Student: The target is the DNA repair protein Swi5/Sae3 from Talaromyces: MSTNADTASSSPVTPNDLPQSQSDHHQAQLDKRRTTLLASISKLKTQISETESQLREVNSKLRQVKKLSLHITILILLLCARSPENASQTVRNHIHLLHAYNEIRGIGQGLLGLVADARGARHVDIQNEFGISPGD

The starting design is a 69-residue minibinder: MSIKEKLKEILEALDKIEELHKKVIEELNELRREHEELGEFSDEEFHRKVIEIAIEAAEQTNEILAEVL

This is the structural model for those sequences.
């Protein structure tokens, strides 16, 4: 039963509804849960920030690798200018590498979306646990 | 595997590819110098060596990417 005072959904505990010792125990339990959930939210915010920082590092490294790959492609084309088949294969290899690098970027963006979705679901759980309902 | 661990694996793969690419550029420039400045290798031998380097680099890069993709 997760509907403690939620079903009654009213202002803070009233003296008429609960014995003093039972009301104090119930309030302490709610405060402990609230504190635990707020700590979890803070931890998730930190994890999101760290993940965003790692993603920026991934994107920066991707740019560097793309520049080096282009440099190699140009060098090979210049050094083997009289071999059209080798030039065509070199360009095709470069295009394949670019597709692979774009896939890595897409994976990173997808992972960040999953973290944001999990944070949203946890926020709703906090609202329900404390009897806060949208529409009440 | 956590998101942080996956991104770390991707970063490690990209670091390996960066180092591989730097080494390839160094090898191509040295081969060019040996051919053009020192007169080593016929043109045909030179082109064959360039293509061998390119093929090996592509294979190693694809192997590294396959581990994270």
């Amino acid at each position: 039963m997760s509907t403690n005072a939620d079903t009654a959904s009213s202002s803070p505990v009233t003296p008429n509804d609960l014995p003093q010792s039972q009301s104090d125990h119930h309030q302490a339990q709610l405060d402990k849960r609230r504190t635990t959930l707020l700590a979890s939210i803070s931890k998730l915010k930190t994890q999101i920030s760290e993940t965003e920082s790692q993603l920026r590092e991934v994107n920066s490294k991707l740019r560097q690798v793309k520049k080096l790959s282009l440099h190699i492609t140009i060098l090979i084309l210049l050094l083997c200018a009289r071999s059209p088949e080798n030039a065509s294969q070199t360009v095709r290899n470069h295009i394949h590498l670019l597709h692979a690098y774009n896939e890595i970027r897409g994976i990173g963006q997808g992972l960040l979306g999953l973290v944001a979705d999990a944070r949203g679901a946890r926020h709703v759980d906090i609202q329900n646990e404390f009897g806060i309902s949208p529409g009440d | 595997m956590s998101i942080k661990e996956k991104l770390k694996e991707i970063l490690e793969a990209l670091d390996k590819i960066e180092e591989l690419h730097k080494k390839v550029i160094e090898e191509l420039n040295e081969l060019r110098r040996e051919h053009e400045e020192l007169g080593e290798f016929s043109d045909e031998e030179f082109h064959r060596k360039v293509i061998e380097i390119a093929i090996e680099a592509a294979e190693q890069t694809n192997e590294i990417l396959a581990e994270v993709l």

How does it sit on the target?

Tutor: All structures and effects on binding here are computed, not measured. The binder's first helix lies along a target helix, setting Leu7, Leu11, Leu14, His21, Ile25 and Leu28 against the stretch from target Gln54 to Leu79. Its second helix and tail meet the target from Ile76 to Ile104.

Student: Binder Leu11, in the first helix, touches target Glu57 and Val58; binder Ile51, in the second, touches target Cys80 and Asn86. Does Leu11Ile/Ile51Met make the binder less effective?

Tutor: No, it is predicted to be more effective, and both mutations carry forward. Ile11 adds target Gln54 and Lys61 to the old contacts, while Met51 adds target Gln89. The reshaped hydrophobic side chains may fit more closely, though neither can be credited alone.

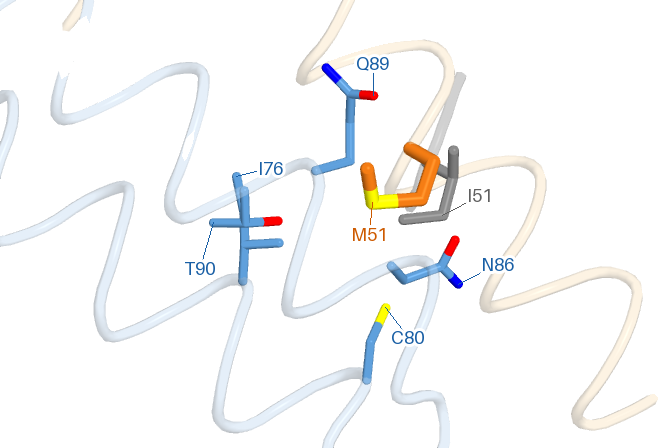
Ile51Met near target Cys80, Asn86 and Gln89, with the old side chain gray, the new one orange and target residues blue. Only one of the repeated predictions is pictured each time, with dashes for its possible hydrogen bonds; the description keeps to bonds found in a majority of the models.

Student: Binder Asn29, in the first helix, grazes target Leu75, and Asn62, in the second, grazes target His96 and Leu97. Which binds more strongly, Asn29Tyr/Asn62Tyr or the best design so far?

Tutor: Neither; their predictions look equivalent, so the tyrosines are not kept. Tyr29 hydrogen-bonds to target His71, and Tyr62 to the backbone of target His96 and Leu97. These bonds may merely replace ones made with water.

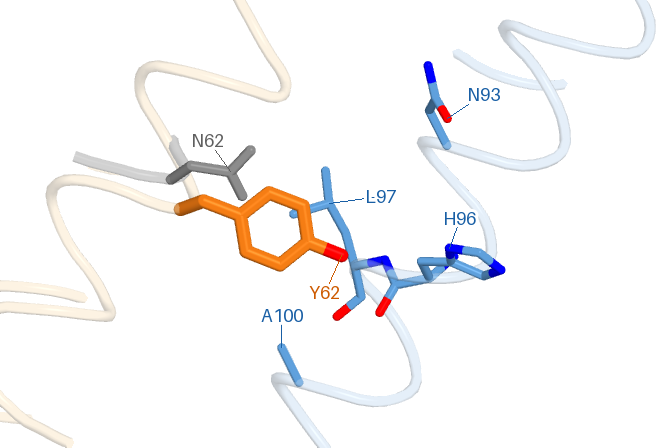
Asn62Tyr beside target Asn93, His96, Leu97 and Ala100.

Student: Lys8, in the binder's first helix, only brushes target Gln54. Is Lys8Arg an improvement?

Tutor: No, it is predicted to be on par, and Lys8 stays. Arginine keeps the positive charge and the same marginal contact.

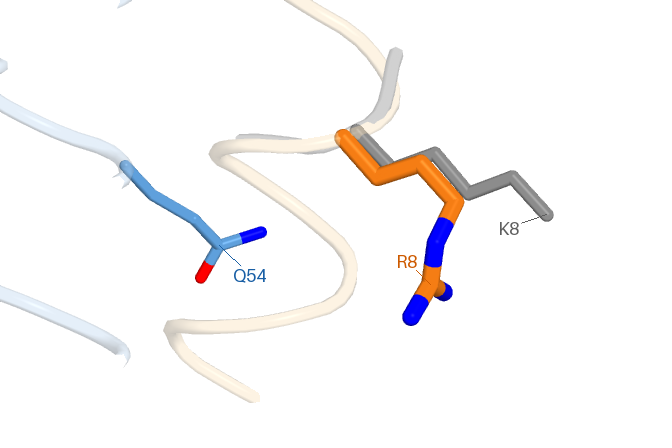
Lys8Arg beside target Gln54.

Student: On that helix, Glu18 rests against target Gln64 and Leu68, and Arg32 against target Leu79. Does Glu18Arg/Arg32Lys disrupt association?

Tutor: No, modelled association is unaffected, and neither mutation is kept. Arg18 hydrogen-bonds to target Gln64 but brings its positive charge near target Lys61, effects that may cancel. Lys32 still meets target Leu79.

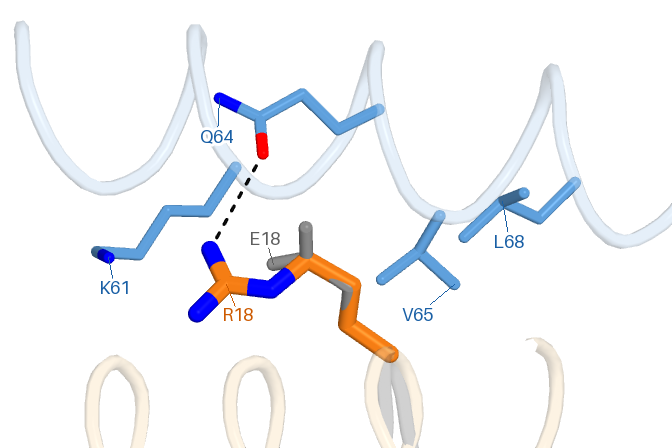
Glu18Arg among target Lys61, Gln64, Val65 and Leu68.

Student: Does Arg32Glu, reversing the charge beside target Leu79, reduce affinity?

Tutor: No, predicted affinity stays as it is, and Arg32 remains. Glutamate touches target Leu79 too. Since arginine, lysine and glutamate all serve, this contact probably depends on the side chain's carbon stem more than its charge.

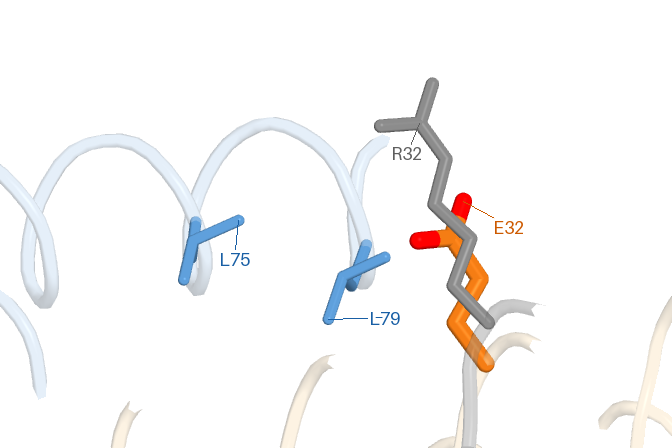
Arg32Glu beside target Leu75 and Leu79.

Student: His47, in the binder's second helix, hydrogen-bonds to the backbone of target Leu79 and touches target Cys80. Does His47Pro make the binder less effective?

Tutor: No, it is computed to be equally effective, though it is not adopted. Proline loses the bond and only skims target Cys80 and Ser83. That bond may be dispensable, or a new backbone hydrogen bond between binder Ala54 and target His94 may compensate.

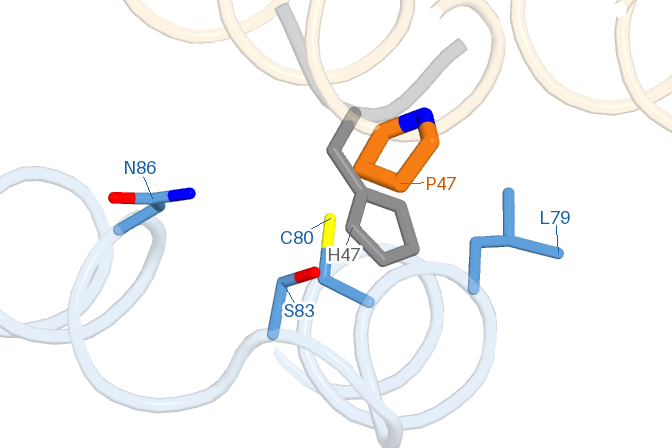
His47Pro near target Leu79, Cys80, Ser83 and Asn86.

Student: Glu34, in the binder's first helix, has no consistent target contact. How does Glu34Arg rank against the best design so far?

Tutor: They look equivalent in the predictions, so Glu34 stays. Arginine finds no steady partner either, which probably explains why the charge matters little.

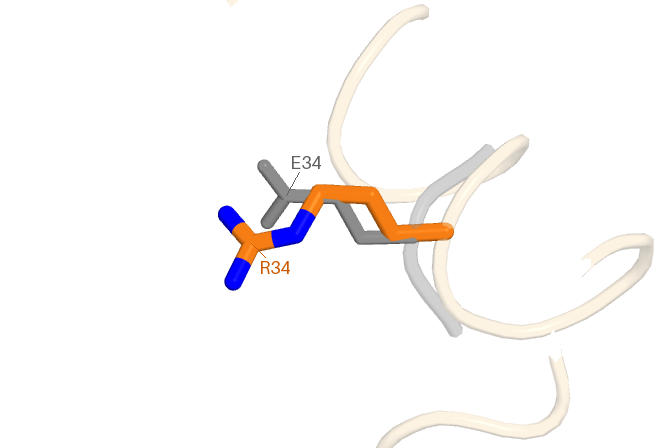
Glu34Arg, with no target residue close enough to draw.

Student: In the binder's second helix, Met51 touches target Cys80, Asn86 and Gln89, and Ala54 touches target Ile76. Is Met51Phe/Ala54Lys an improvement?

Tutor: No, it is predicted to be a large step backward and is dropped. The variant cannot be placed reliably on the target, so its contacts are unknown. A long, charged lysine may not fit against target Ile76, or the rigid phenylalanine may crowd its neighbours; either could be responsible.

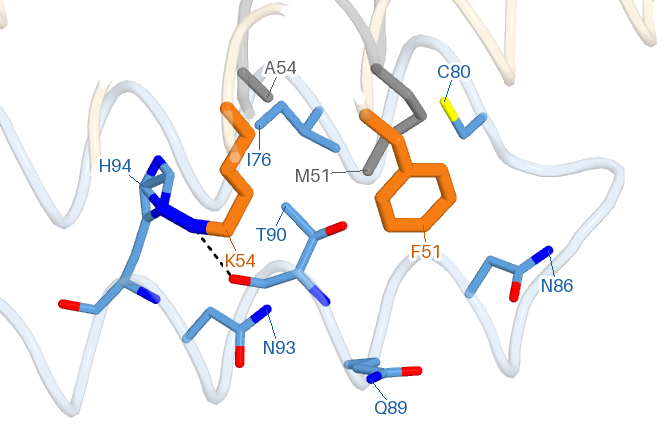
Met51Phe/Ala54Lys near target Ile76, Cys80, Asn86, Gln89 and His94.

Student: Leu7, early in the binder's first helix, contacts target Gln54, Leu55 and Leu111. Does Leu7Val disrupt association?

Tutor: No, association is expected to be unaffected, and Leu7 stays. Valine loses target Leu111 but holds the other contacts, so a smaller hydrophobic residue seems sufficient.

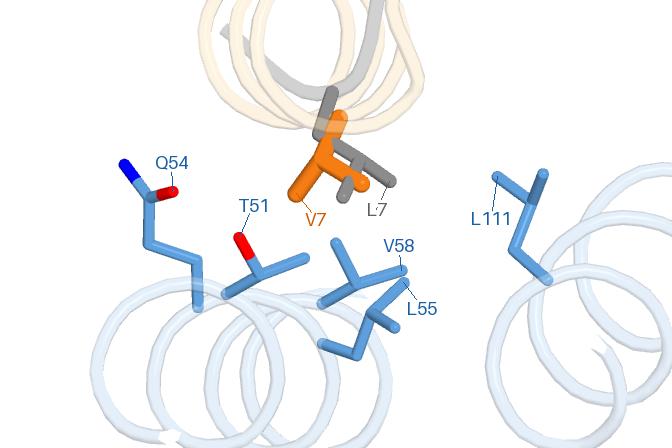
Leu7Val among target Gln54, Leu55 and Leu111.

Student: Binder Ile11 touches target Gln54, Glu57, Val58 and Lys61, while Phe46, in the binder's second helix, touches target Leu79. Does Ile11Leu/Phe46Trp reduce affinity?

Tutor: Yes, predicted affinity falls, and the pair is dropped. Trp46 still meets target Leu79, but Leu11 gives up target Gln54 and Lys61. Together with the first variant, this suggests isoleucine fits position 11 better, although the bulkier tryptophan could also contribute.

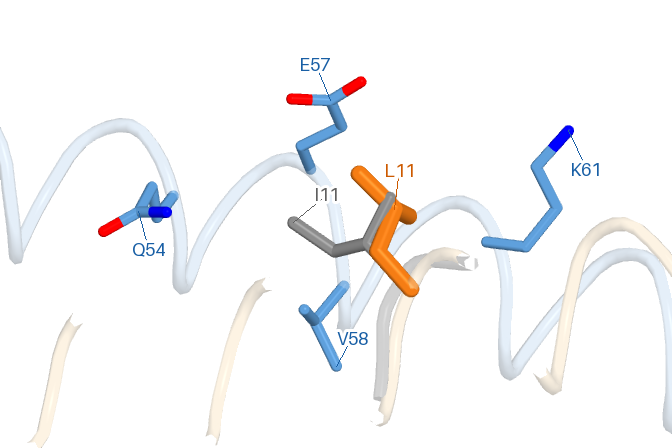
Ile11Leu beside target Gln54, Glu57, Val58 and Lys61.

Student: One turn beyond binder Ile11 and those same contacts, Leu14 lies against target Lys61, Leu62 and Val65. Does Ile11Val/Leu14Glu make the binder less effective?

Tutor: Yes, far less effective by prediction, so it is discarded. No dependable bound arrangement emerges. Burying a charge against target Leu62 and Val65 is plausibly costly, even with a lysine nearby, but shortening binder residue 11 may matter too.

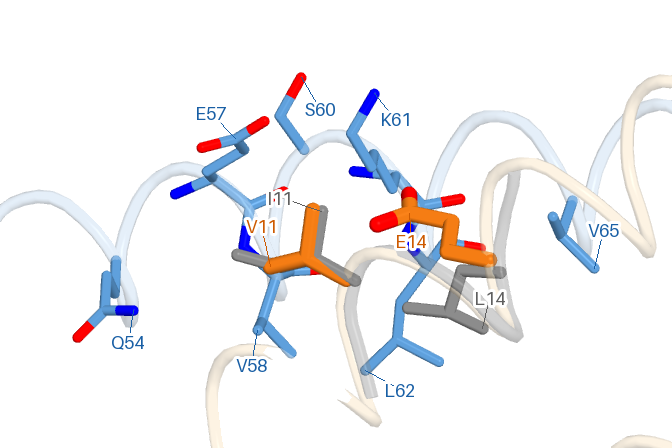
Ile11Val/Leu14Glu laid onto the earlier design's pose, near target Val58, Lys61, Leu62 and Val65.

Student: Binder Lys4 forms a salt bridge with target Glu50 and a backbone hydrogen bond to target Gln54. Which binds more strongly, Lys4Pro or the best design so far?

Tutor: Neither, by prediction, and Lys4 stays. The backbone bond survives, and the lost salt bridge appears dispensable. Proline is probably tolerated because it sits at the start of the first helix, where it disturbs little.

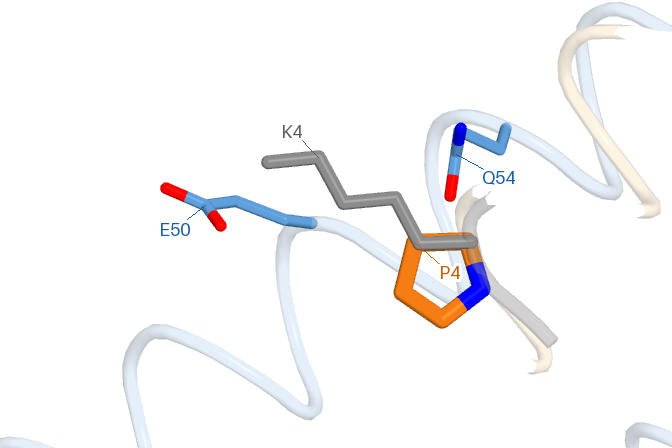
Lys4Pro beside target Glu50 and Gln54.

Student: Ile25, in the binder's first helix, sits against target His71 and Ile72. Is Ile25Ser an improvement?

Tutor: No, it is a large predicted step backward, so Ile25 stays. The variant has no trustworthy placement on the target. Small, polar serine likely leaves a gap in the hydrophobic interface, and here the loss traces to a single mutation.

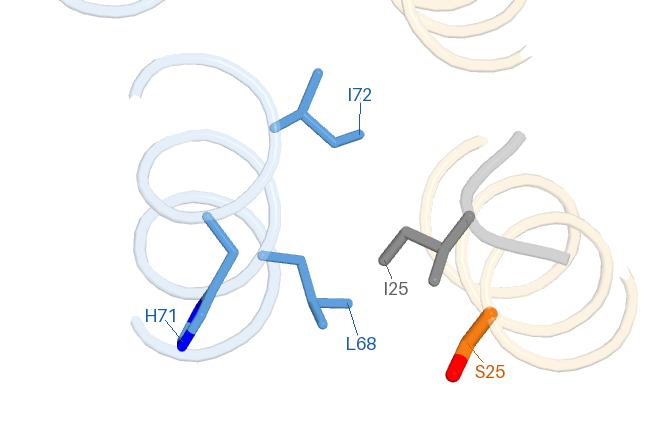
Ile25Ser beside target Leu68, His71 and Ile72.

Student: Midway along that helix, Glu18 touches target Gln64 and Leu68. Binder His21 contacts target Leu68, Ser69 and Ile72 and hydrogen-bonds to target Tyr101. Does Glu18Ala/His21Leu disrupt association?

Tutor: No, computed association is unaffected, and the pair is not kept. Ala18 hardly reaches the target, while Leu21 retains histidine's packing without its hydrogen bond. Filling that space may matter more than making the bond.

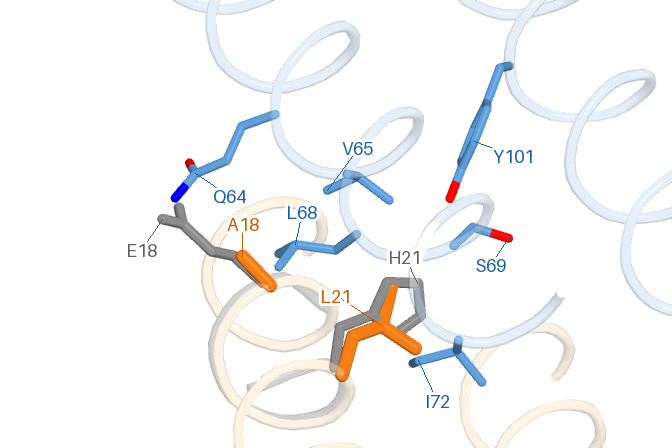
Glu18Ala/His21Leu near target Gln64, Leu68, Ser69, Ile72 and Tyr101.

Student: Binder Leu14 meets target Lys61, Leu62 and Val65, and binder Met51 meets target Cys80, Asn86 and Gln89. Does Leu14Gln/Met51Leu reduce affinity?

Tutor: Yes, predicted affinity drops sharply, and both are discarded. Gln14 hydrogen-bonds to the backbone of target Val58 but loses target Leu62 and Val65; Leu51 trades target Gln89 for Thr90. Both variants with a polar residue at 14 fare badly, suggesting a need for hydrophobic packing there, though each carries a second mutation.

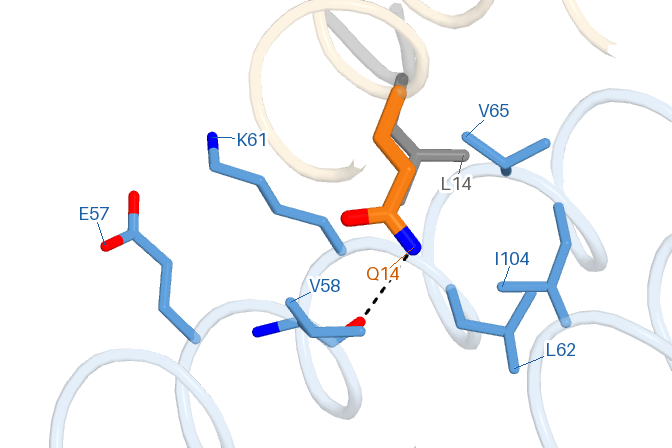
Leu14Gln among target Val58, Lys61, Leu62 and Val65.

Student: Leu28, in the binder's first helix, nestles against target Leu75, Ile76 and Leu79. Does Leu28Gln make the binder less effective?

Tutor: Yes, it is modelled as less effective, so Leu28 stays. Glutamine makes only glancing contact with target Ile72, Leu75 and Ile76, and binder Val50 loses target Ile76 and Cys80. A polar amide probably suits this oily patch poorly.

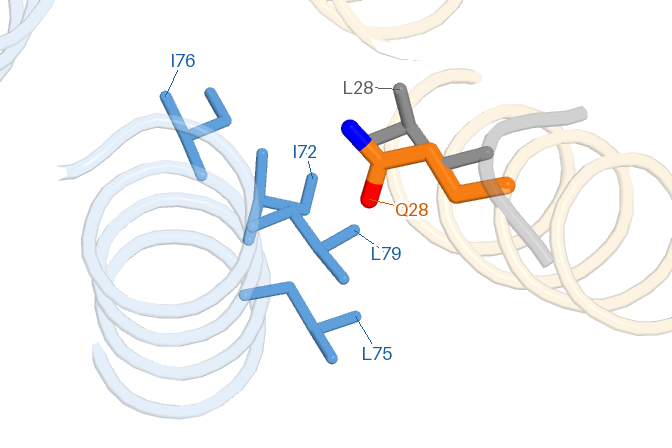
Leu28Gln near target Ile72, Leu75, Ile76 and Leu79.

Student: Leu69, in the binder's terminal loop, touches target Ala100 and Glu103. How does Leu69Gln rank against the best design so far?

Tutor: The variant is predicted to bind more strongly and carries forward. Gln69 hydrogen-bonds to target Glu103 and rests against target Ile104. An amide is likely a better neighbour than leucine for that carboxylate, although contacts also shift near the binder's N-terminus. The same substitution thus has opposite predicted effects at positions 28 and 69.

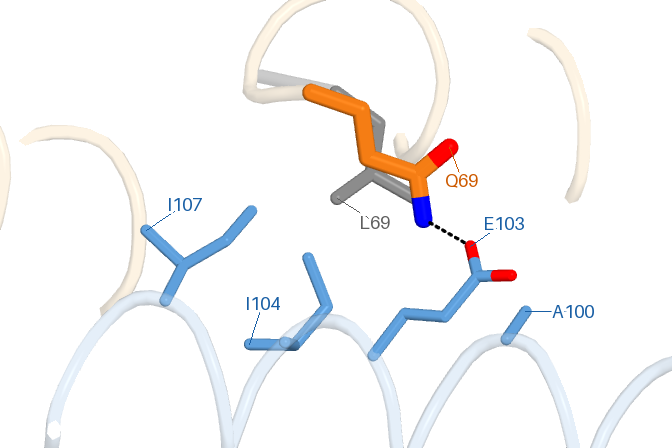
Leu69Gln beside target Ala100, Glu103, Ile104 and Ile107.

Student: Which design is best overall?

Tutor: The one carrying Leu11Ile/Ile51Met/Leu69Gln. It is predicted to bind far better than the start, with a confidently modelled interface: MSIKEKLKEIIEALDKIEELHKKVIEELNELRREHEELGEFSDEEFHRKVMEIAIEAAEQTNEILAEVQ

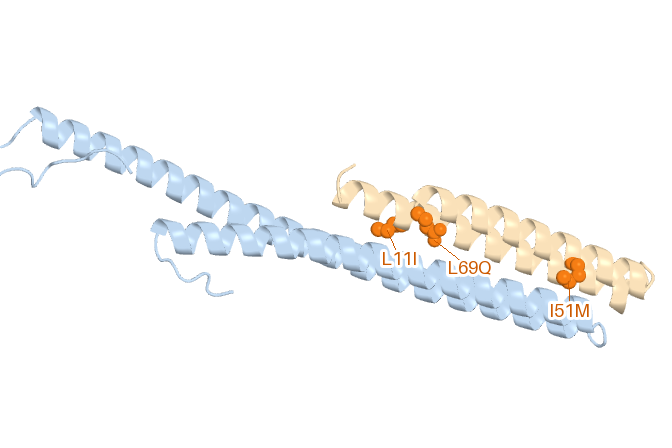
The final complex, with the target pale blue, the binder pale orange and side chains that differ from the start as orange spheres.

Student: What does this target want from a binder?

Tutor: The predictions favor a hydrophobic stripe along the binder's first helix. The clearest cases are Ile25, against target His71 and Ile72, and Leu28, against target Leu75, Ile76 and Leu79; paired mutations point to binder Leu14 as well. They also favor binder Ile11 and Met51 together, and Gln69 as a hydrogen-bonding partner for target Glu103.

Binder positions 4, 7, 8, 18, 21, 32, 34 and 47 tolerate the substitutions tried, and added hydrogen bonds from 29 and 62 bring no predicted gain. The predictions argue against polar residues at binder positions 14, 25 and 28, against pairing Leu11 with Trp46, and against combining a bulky ring at 51 with lysine in place of the small Ala54.